Side-chain changes in a minibinder against a PA2169 family protein

How can a small helical binder cover a surface that mixes exposed aromatic and aliphatic side chains with charges of both signs? It has to bury the greasy groups while leaving the charged ones either a partner or access to water. The target posing this problem is a PA2169 family four-helix-bundle protein from Cytophagales.

Target sequence: MKNTMEKAQSVLKRLIKLHYDRIEGYERAKDDTTDADLLALFSFYAQQSRQFRADLNAEIVKYGGELPSDNTFLGDIHKAWMDLKAAVTGKDRETVLSSCEFGEQTIVGSYEDALKFDDDDVRIPDALYAVLTNQLEELRAAKNRIAVLHAHAD

Starting binder, 84 residues: HLQPLTPEEDKKVRAMLKNLDKIMLQYVLTYNRAEDFDYFYGDDDNEDHKAIGQALKDKAEALLEEFLYNFAPFVKYFIPARHR

The predicted pose of the binder on its target:
């Protein structure tokens, strides 16, 4: 069983890794479009993840955790699928937005998973919960904006 | 850009991609939930948590197999014309 500190470390490690994936995902997505609005938006969301990763790195240090430095296996699979689709369709606005929406659904789902567990024995510290809640609000907004752009590109 | 597609091939490939995207999304979400479960709930001695984690992994594997089965007839559209 994990104590509060170990729980915080596990949550932070997972979410930091997902931000490595999100940054790489949006940087790769810029290679799959020439649309100026998407280039600007993808740059903005990659930078959002850099800031969120920095905030989570500061949190994990408080709980004695090691700083993660790599992405996830799932991130590699998603990137490969994104690249294969782009190779067949070219720089298709709908295709690149669909791929970004997959990524947004993934990371939003993981923040929701991290916040929904209510265990009488172990839960994350209140200060960390507040950080993750604020970040989740912004990630949900990003997911919704990508979803709207995708629906209009269809 | 890979091998040029006729209008008929382009329509077929785009329909195939939509179908594969649906399967890939379910795979990705299921795999991600399994990863979250391992990170957030793993290594406790709760047998229900172990069973849930294993069920998610099994479901993700089945979805990947479904993706590969549906992908296989269309491999030729992903191979550059000069190679393979």
């Amino acid at each position: 069983m994990k104590n509060t500190m170990e729980k915080a470390q596990s949550v932070l490690k997972r979410l930091i890794k997902l931000h490595y994936d999100r940054i790489e995902g949006y940087e790769r997505a810029k290679d799959d479009t020439t649309d100026a609005d998407l280039l600007a938006l993808f740059s903005f969301y990659a930078q959002q993840s850099r800031q969120f990763r920095a905030d989570l790195n500061a949190e994990i240090v408080k709980y004695g955790g090691e700083l993660p430095s790599d992405n996830t296996f799932l991130g590699d699979i998603h990137k490969a699928w994104m690249d294969l689709k782009a190779a067949v369709t070219g720089k298709d606005r709908e295709t690149v937005l669909s791929s970004c929406e997959f990524g947004e659904q993934t990371i939003v789902g993981s923040y929701e998973d991290a916040l929904k567990f209510d265990d009488d024995d172990v839960r994350i510290p209140d200060a960390l919960y507040a950080v993750l809640t604020n970040q989740l609000e912004e990630l949900r907004a990003a997911k919704n904006r990508i979803a709207v752009l995708h629906a209009h590109a269809d | 850009h890979l091998q040029p597609l006729t209008p008929e091939e382009d329509k077929k490939v785009r329909a195939m991609l939509k179908n594969l995207d649906k399967i890939m999304l379910q795979y990705v979400l299921t795999y991600n939930r399994a990863e979250d479960f391992d990170y957030f709930y793993g290594d406790d001695d709760n047998e229900d948590h172990k069973a849930i984690g294993q069920a998610l992994k099994d479901k993700a594997e089945a979805l990947l197999e479904e993706f590969l089965y549906n992908f296989a007839p269309f491999v030729k559209y992903f191979i550059p014309a000069r190679h393979r």

All structures and binding effects here come from computation, and none has been tested in the laboratory. Each mutant is made from, and compared with, the working design, meaning the best one so far.

1. What do Leu20→Trp and Asp21→Tyr do in the binder's first helix? Predicted affinity falls. Trp20 lies against target Trp81, as leucine does. Tyr21 reaches target Ser99 and Phe102 but gives up the aspartate's hydrogen bond to Trp81 and salt bridge with Lys85. That loss is a plausible cause, though neither change is tested alone.

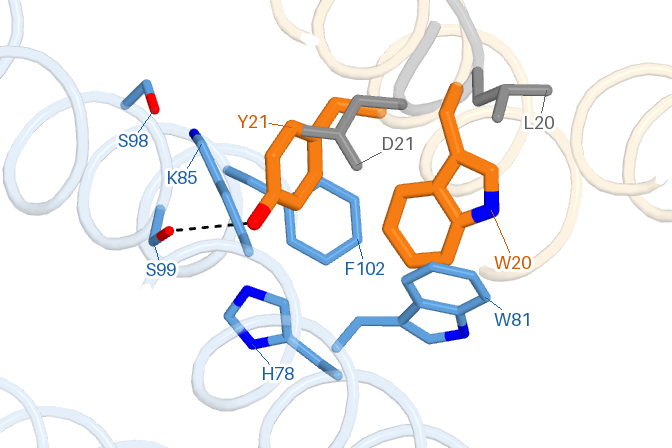
Leu20→Trp and Asp21→Tyr near target Trp81, Lys85, Ser99 and Phe102, with the old binder laid onto the new pose, old side chains gray, new ones orange and target residues blue. The close-ups each come from a single predicted structure, whose polar contacts are dashed; the text goes by what most predictions agree on, which may be fewer bonds.

2. How does Arg14→Lys in the binder fare? It ranks about the same and is set aside. Arginine touches target Thr89 and pairs with Asp92, whereas lysine keeps the charge but finds no steady partner, suggesting that these contacts contribute little.

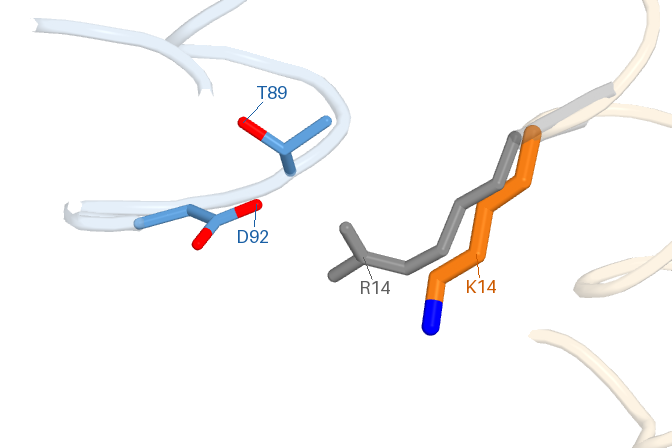
Binder Arg14→Lys beside target Thr89 and Asp92.

3. What follows from Asp36→Thr with Phe40→Leu, late in the first helix? Predicted binding stays level, and neither change is kept. Position 36 trades a salt bridge with target Arg14 and a hydrogen bond to Ser110 for contact with Phe117. Position 40 leaves the patch around target Val11 and Ala114 for Lys7 and Phe117. Gains and losses may cancel.

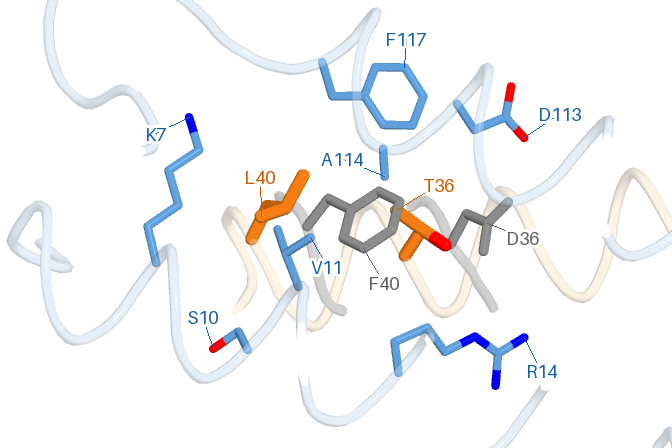
Asp36→Thr and Phe40→Leu among target Lys7, Val11, Arg14, Asp113 and Phe117.

4. What about Val28→Pro with Phe78→Ile? This mutant is predicted to bind far worse. In the working design, Val28 meets target Leu74, and Phe78 covers target Leu84 and Val88. The mutant cannot be placed reliably, so its contacts are unknown. Proline lacks a backbone amide hydrogen and may disrupt the first helix, but Ile78 could also contribute.

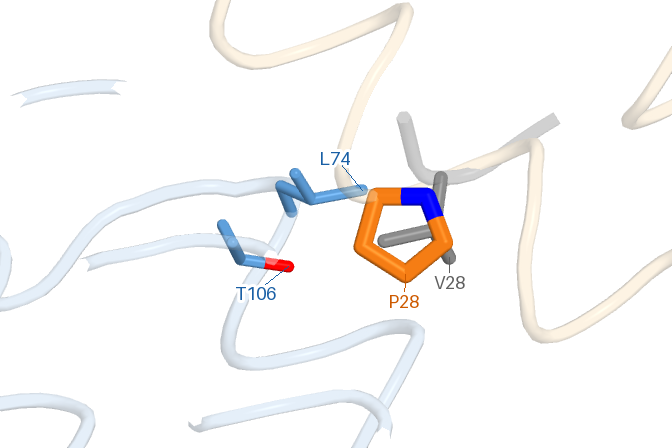
Val28→Pro near target Leu74 and Thr106, with the mutant laid onto the earlier pose.

5. Do Tyr39→His and Phe40→Tyr make a difference? Expected affinity barely moves, so the working design stands. His39 replaces the tyrosine's contacts at target Lys13 and Arg14 with a hydrogen bond to Ser10 and a backbone hydrogen bond to Lys2. Tyr40 still covers target Val11 and Ala114 and adds Phe117, apparently serving much as phenylalanine does.

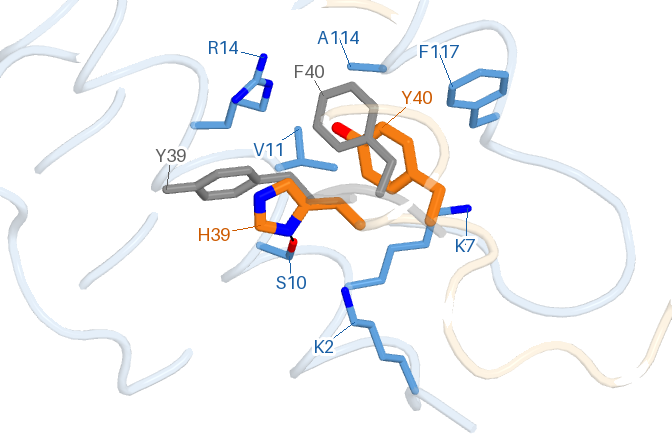
Tyr39→His and Phe40→Tyr with target Lys2, Ser10, Val11, Ala114 and Phe117.

6. And if Phe40→Tyr comes with Tyr41→Ile? The pair ranks lower. Tyr40 now leaves the target's Val11 patch and only grazes its Asn3 and Val122, while Ile41 loses the tyrosine's contact with target Phe117. Since Tyr40 is tolerated in the previous mutant, suspicion falls on Ile41 or on the combination.

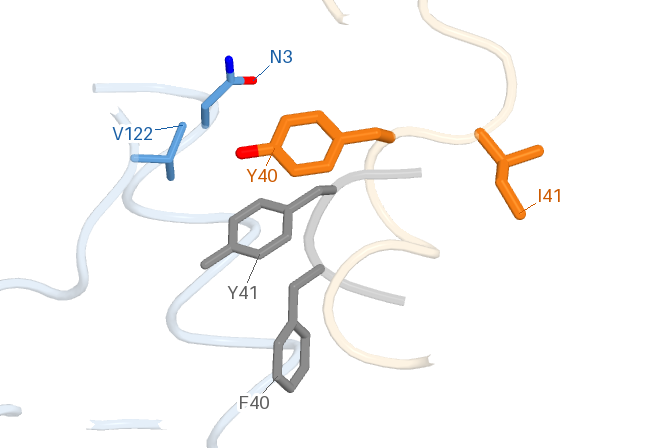
Phe40→Tyr and Tyr41→Ile near target Asn3 and Val122, with the old binder laid onto the new pose.

7. What does Tyr41→Glu do alone? It is predicted to impair binding. The contact with target Phe117 disappears, and glutamate finds no lasting substitute. Together with the isoleucine result, this suggests that an aromatic ring suits position 41.

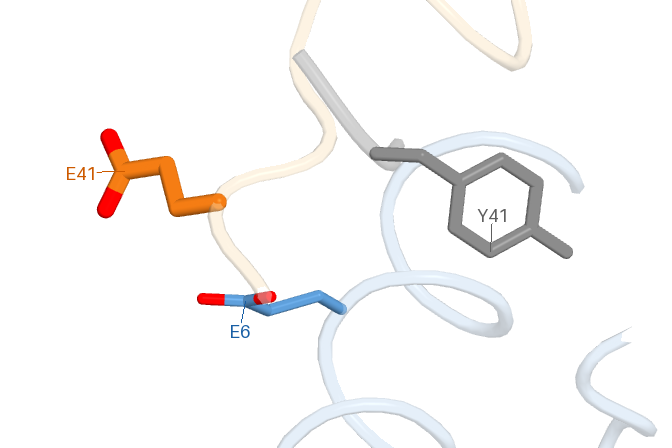
Tyr41→Glu near target Glu6, with the old binder laid onto the new pose.

8. How does Tyr39→Ile compare? Predicted affinity rises, and this becomes the working design. Ile39 stays against target Arg14 and meets Ser10 in place of Lys13. Elsewhere, binder Phe71 and Phe74 reach target Leu84 and Val88, while binder Leu2 and Phe78 lose some contact. The compact, branched side chain may let the binder settle more snugly.

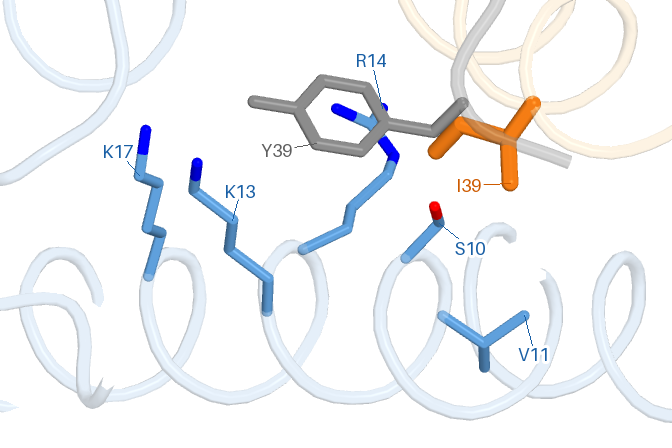
Tyr39→Ile among target Ser10, Val11, Lys13 and Arg14.

9. Does His49→Asp, in the second helix, matter? It is expected to reduce affinity. Neither residue touches the target steadily, and although binder Leu17 slips off target Val88, the contacts offer no clear explanation.

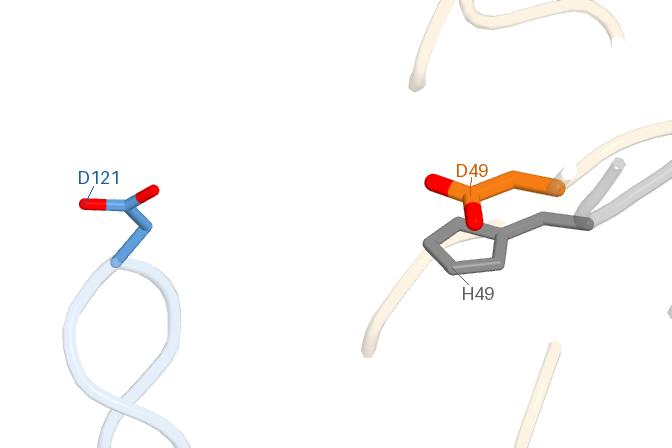
His49→Asp shown with target Asp121.

10. What comes of Leu25→Gln? The ranking is essentially unchanged, and leucine stays. Glutamine keeps contact with target Phe102 but loses Gln105, so this position appears to tolerate a polar side chain of similar size.

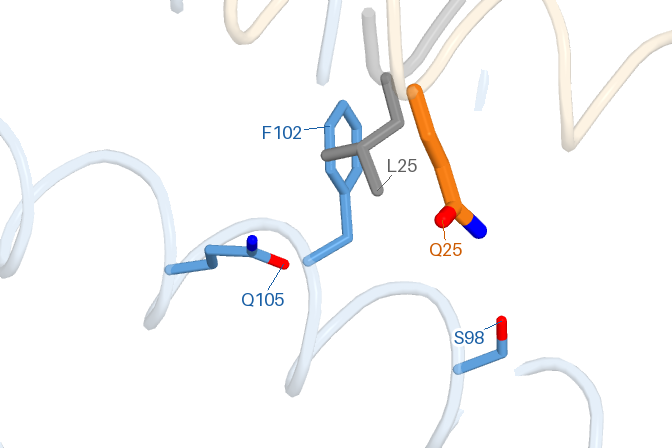
Leu25→Gln beside target Ser98, Phe102 and Gln105.

11. What about the neighboring Met24→Leu? The mutant is predicted to bind better and becomes the working design, with Ile39 retained. Both side chains nestle among target Ile77, Trp81 and Phe102. Leucine is less flexible and may fill this hydrophobic site at a lower entropic cost. Binder Asp43 also gains contacts with target Met1 and Lys2, far from the change.

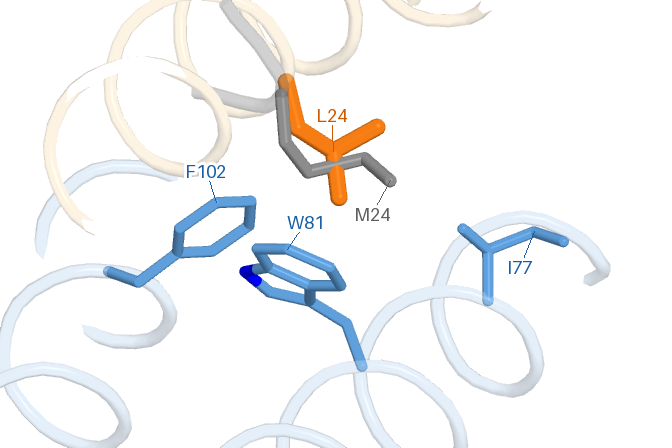
Met24→Leu among target Ile77, Trp81 and Phe102.

12. How does the binder respond to Arg14→Gln with Leu17→Phe? Predicted affinity falls sharply. Gln14 still touches target Thr89 but loses the hydrogen bond to its backbone and the salt bridge with Asp92. Phe17 adds target Leu84 and Lys85 to the leucine's partners, Trp81 and Val88, while binder Lys18 parts from target Asp154. Because Lys14 loses the Asp92 bridge without penalty, crowding by the ring or removal of the positive charge seems a likelier cause, though the changes are not separated.

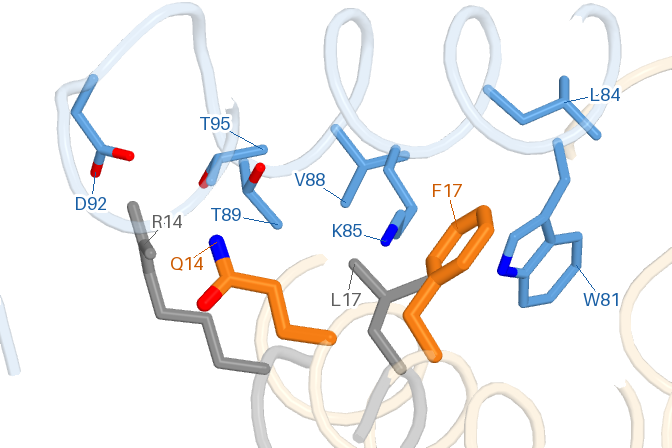
Binder Arg14→Gln and Leu17→Phe near target Trp81, Leu84, Val88, Thr89 and Asp92.

13. Where does Asp21→His rank? It ranks far lower. Histidine rests against target Trp81 and Phe102 but makes neither the hydrogen bond to Trp81 nor the salt bridge with Lys85. Tyr21 loses the same bonds, which points to a need for a small carboxylate here.

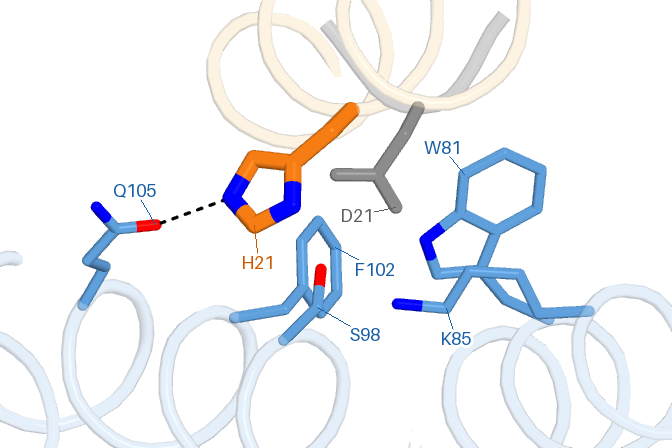
Asp21→His beside target Trp81, Lys85 and Phe102.

14. What is the effect of Leu25→Phe? The mutant is predicted to bind worse. The ring meets the same target residues, Phe102 and Gln105, while binder Asp43 loses its hold on target Met1 and Lys2. As glutamine is tolerated, the added bulk may be nudging the binder out of position.

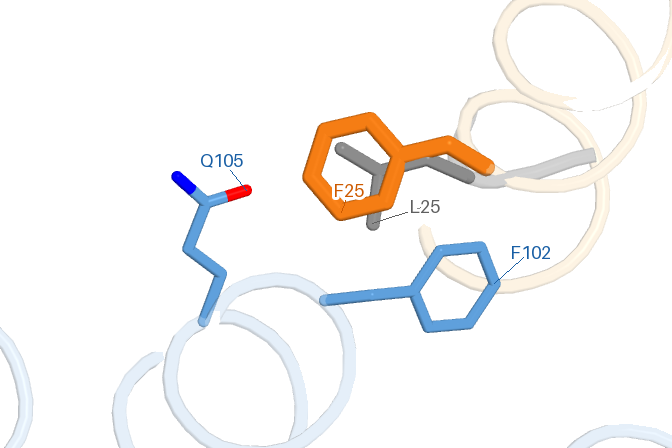
Leu25→Phe beside target Phe102 and Gln105.

15. Does Tyr31→Trp alter anything? Predicted affinity holds steady, and tyrosine stays. Either ring leans on target Leu74, though with tryptophan present binder Val28 no longer does. The larger ring finds no new partner, which may be why it adds nothing.

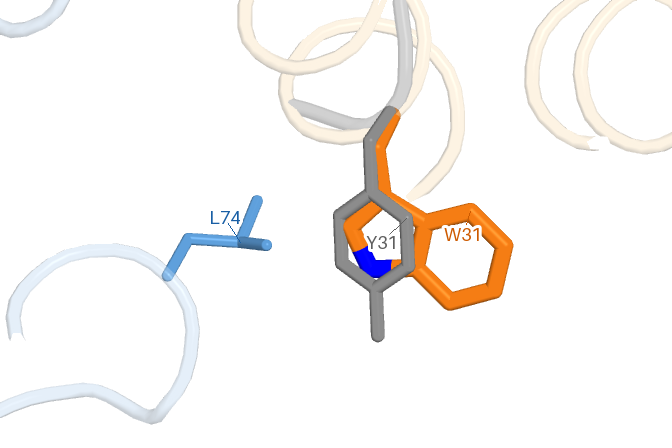
Tyr31→Trp beside target Leu74.

16. What happens when Asp36→Thr is paired with Phe78→Tyr? The pair is expected to enhance affinity, and both changes are kept. Thr36 hydrogen-bonds to target Arg14 in place of the salt bridge, gives up Ser110, and stays against Asp113 and Phe117. Tyr78 touches target Val88, as phenylalanine does. Removing a negative charge beside target Asp113 may help, but Thr36 brings no net gain alongside Leu40 in mutant 3, and neither change can take the credit alone.

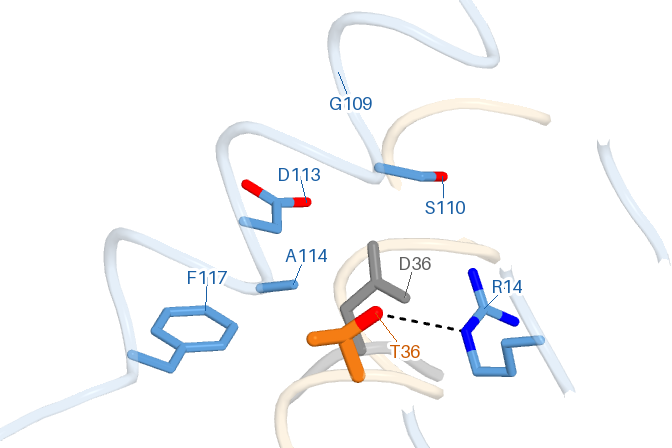
Asp36→Thr among target Arg14, Ser110, Asp113 and Phe117.

The best design overall carries Met24→Leu, Asp36→Thr, Tyr39→Ile and Phe78→Tyr. It ranks far higher than the start, and its interface is modeled with confidence.

Final sequence: HLQPLTPEEDKKVRAMLKNLDKILLQYVLTYNRAETFDIFYGDDDNEDHKAIGQALKDKAEALLEEFLYNFAPFVKYYIPARHR

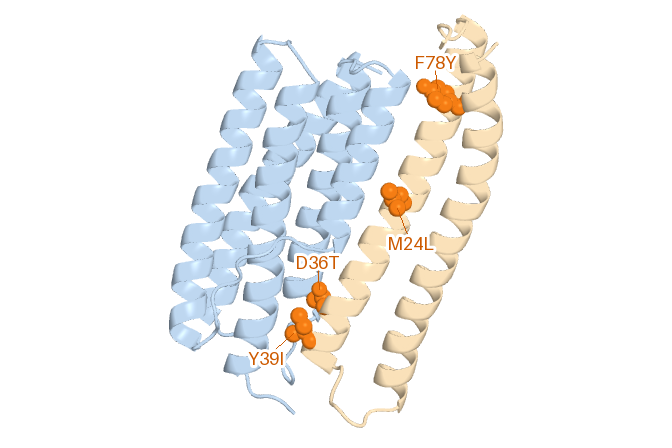
The whole final complex, with the target pale blue, the binder pale orange and side chains that differ from the start as orange spheres.

What does this target want from a binder? The predictions favor a long helix that lays medium-sized aliphatic side chains, Leu17, Leu20, Leu24, Leu25 and Val28, across the target surface around Leu74, Trp81 and Phe102. Among them, they favor Asp21, whose carboxylate engages both target Trp81 and Lys85. The second helix lends aromatic support through Phe67, Phe71 and Tyr78, which meet target Trp81, Leu84 and Val88.

Toward the end of the first helix, the predictions favor a compact hydrophobic residue at binder position 39, against target Ser10 and Arg14, and an aromatic ring at 41, against target Phe117. Position 40 appears more forgiving, and a neutral Thr36 beside target Asp113 is favored in combination with Tyr78. They argue against rings at binder positions 21 and 25 and acids at 41 and 49. On the evidence of paired changes only, they also disfavor proline within the first helix and a bulkier residue at 17 combined with a neutral one at 14.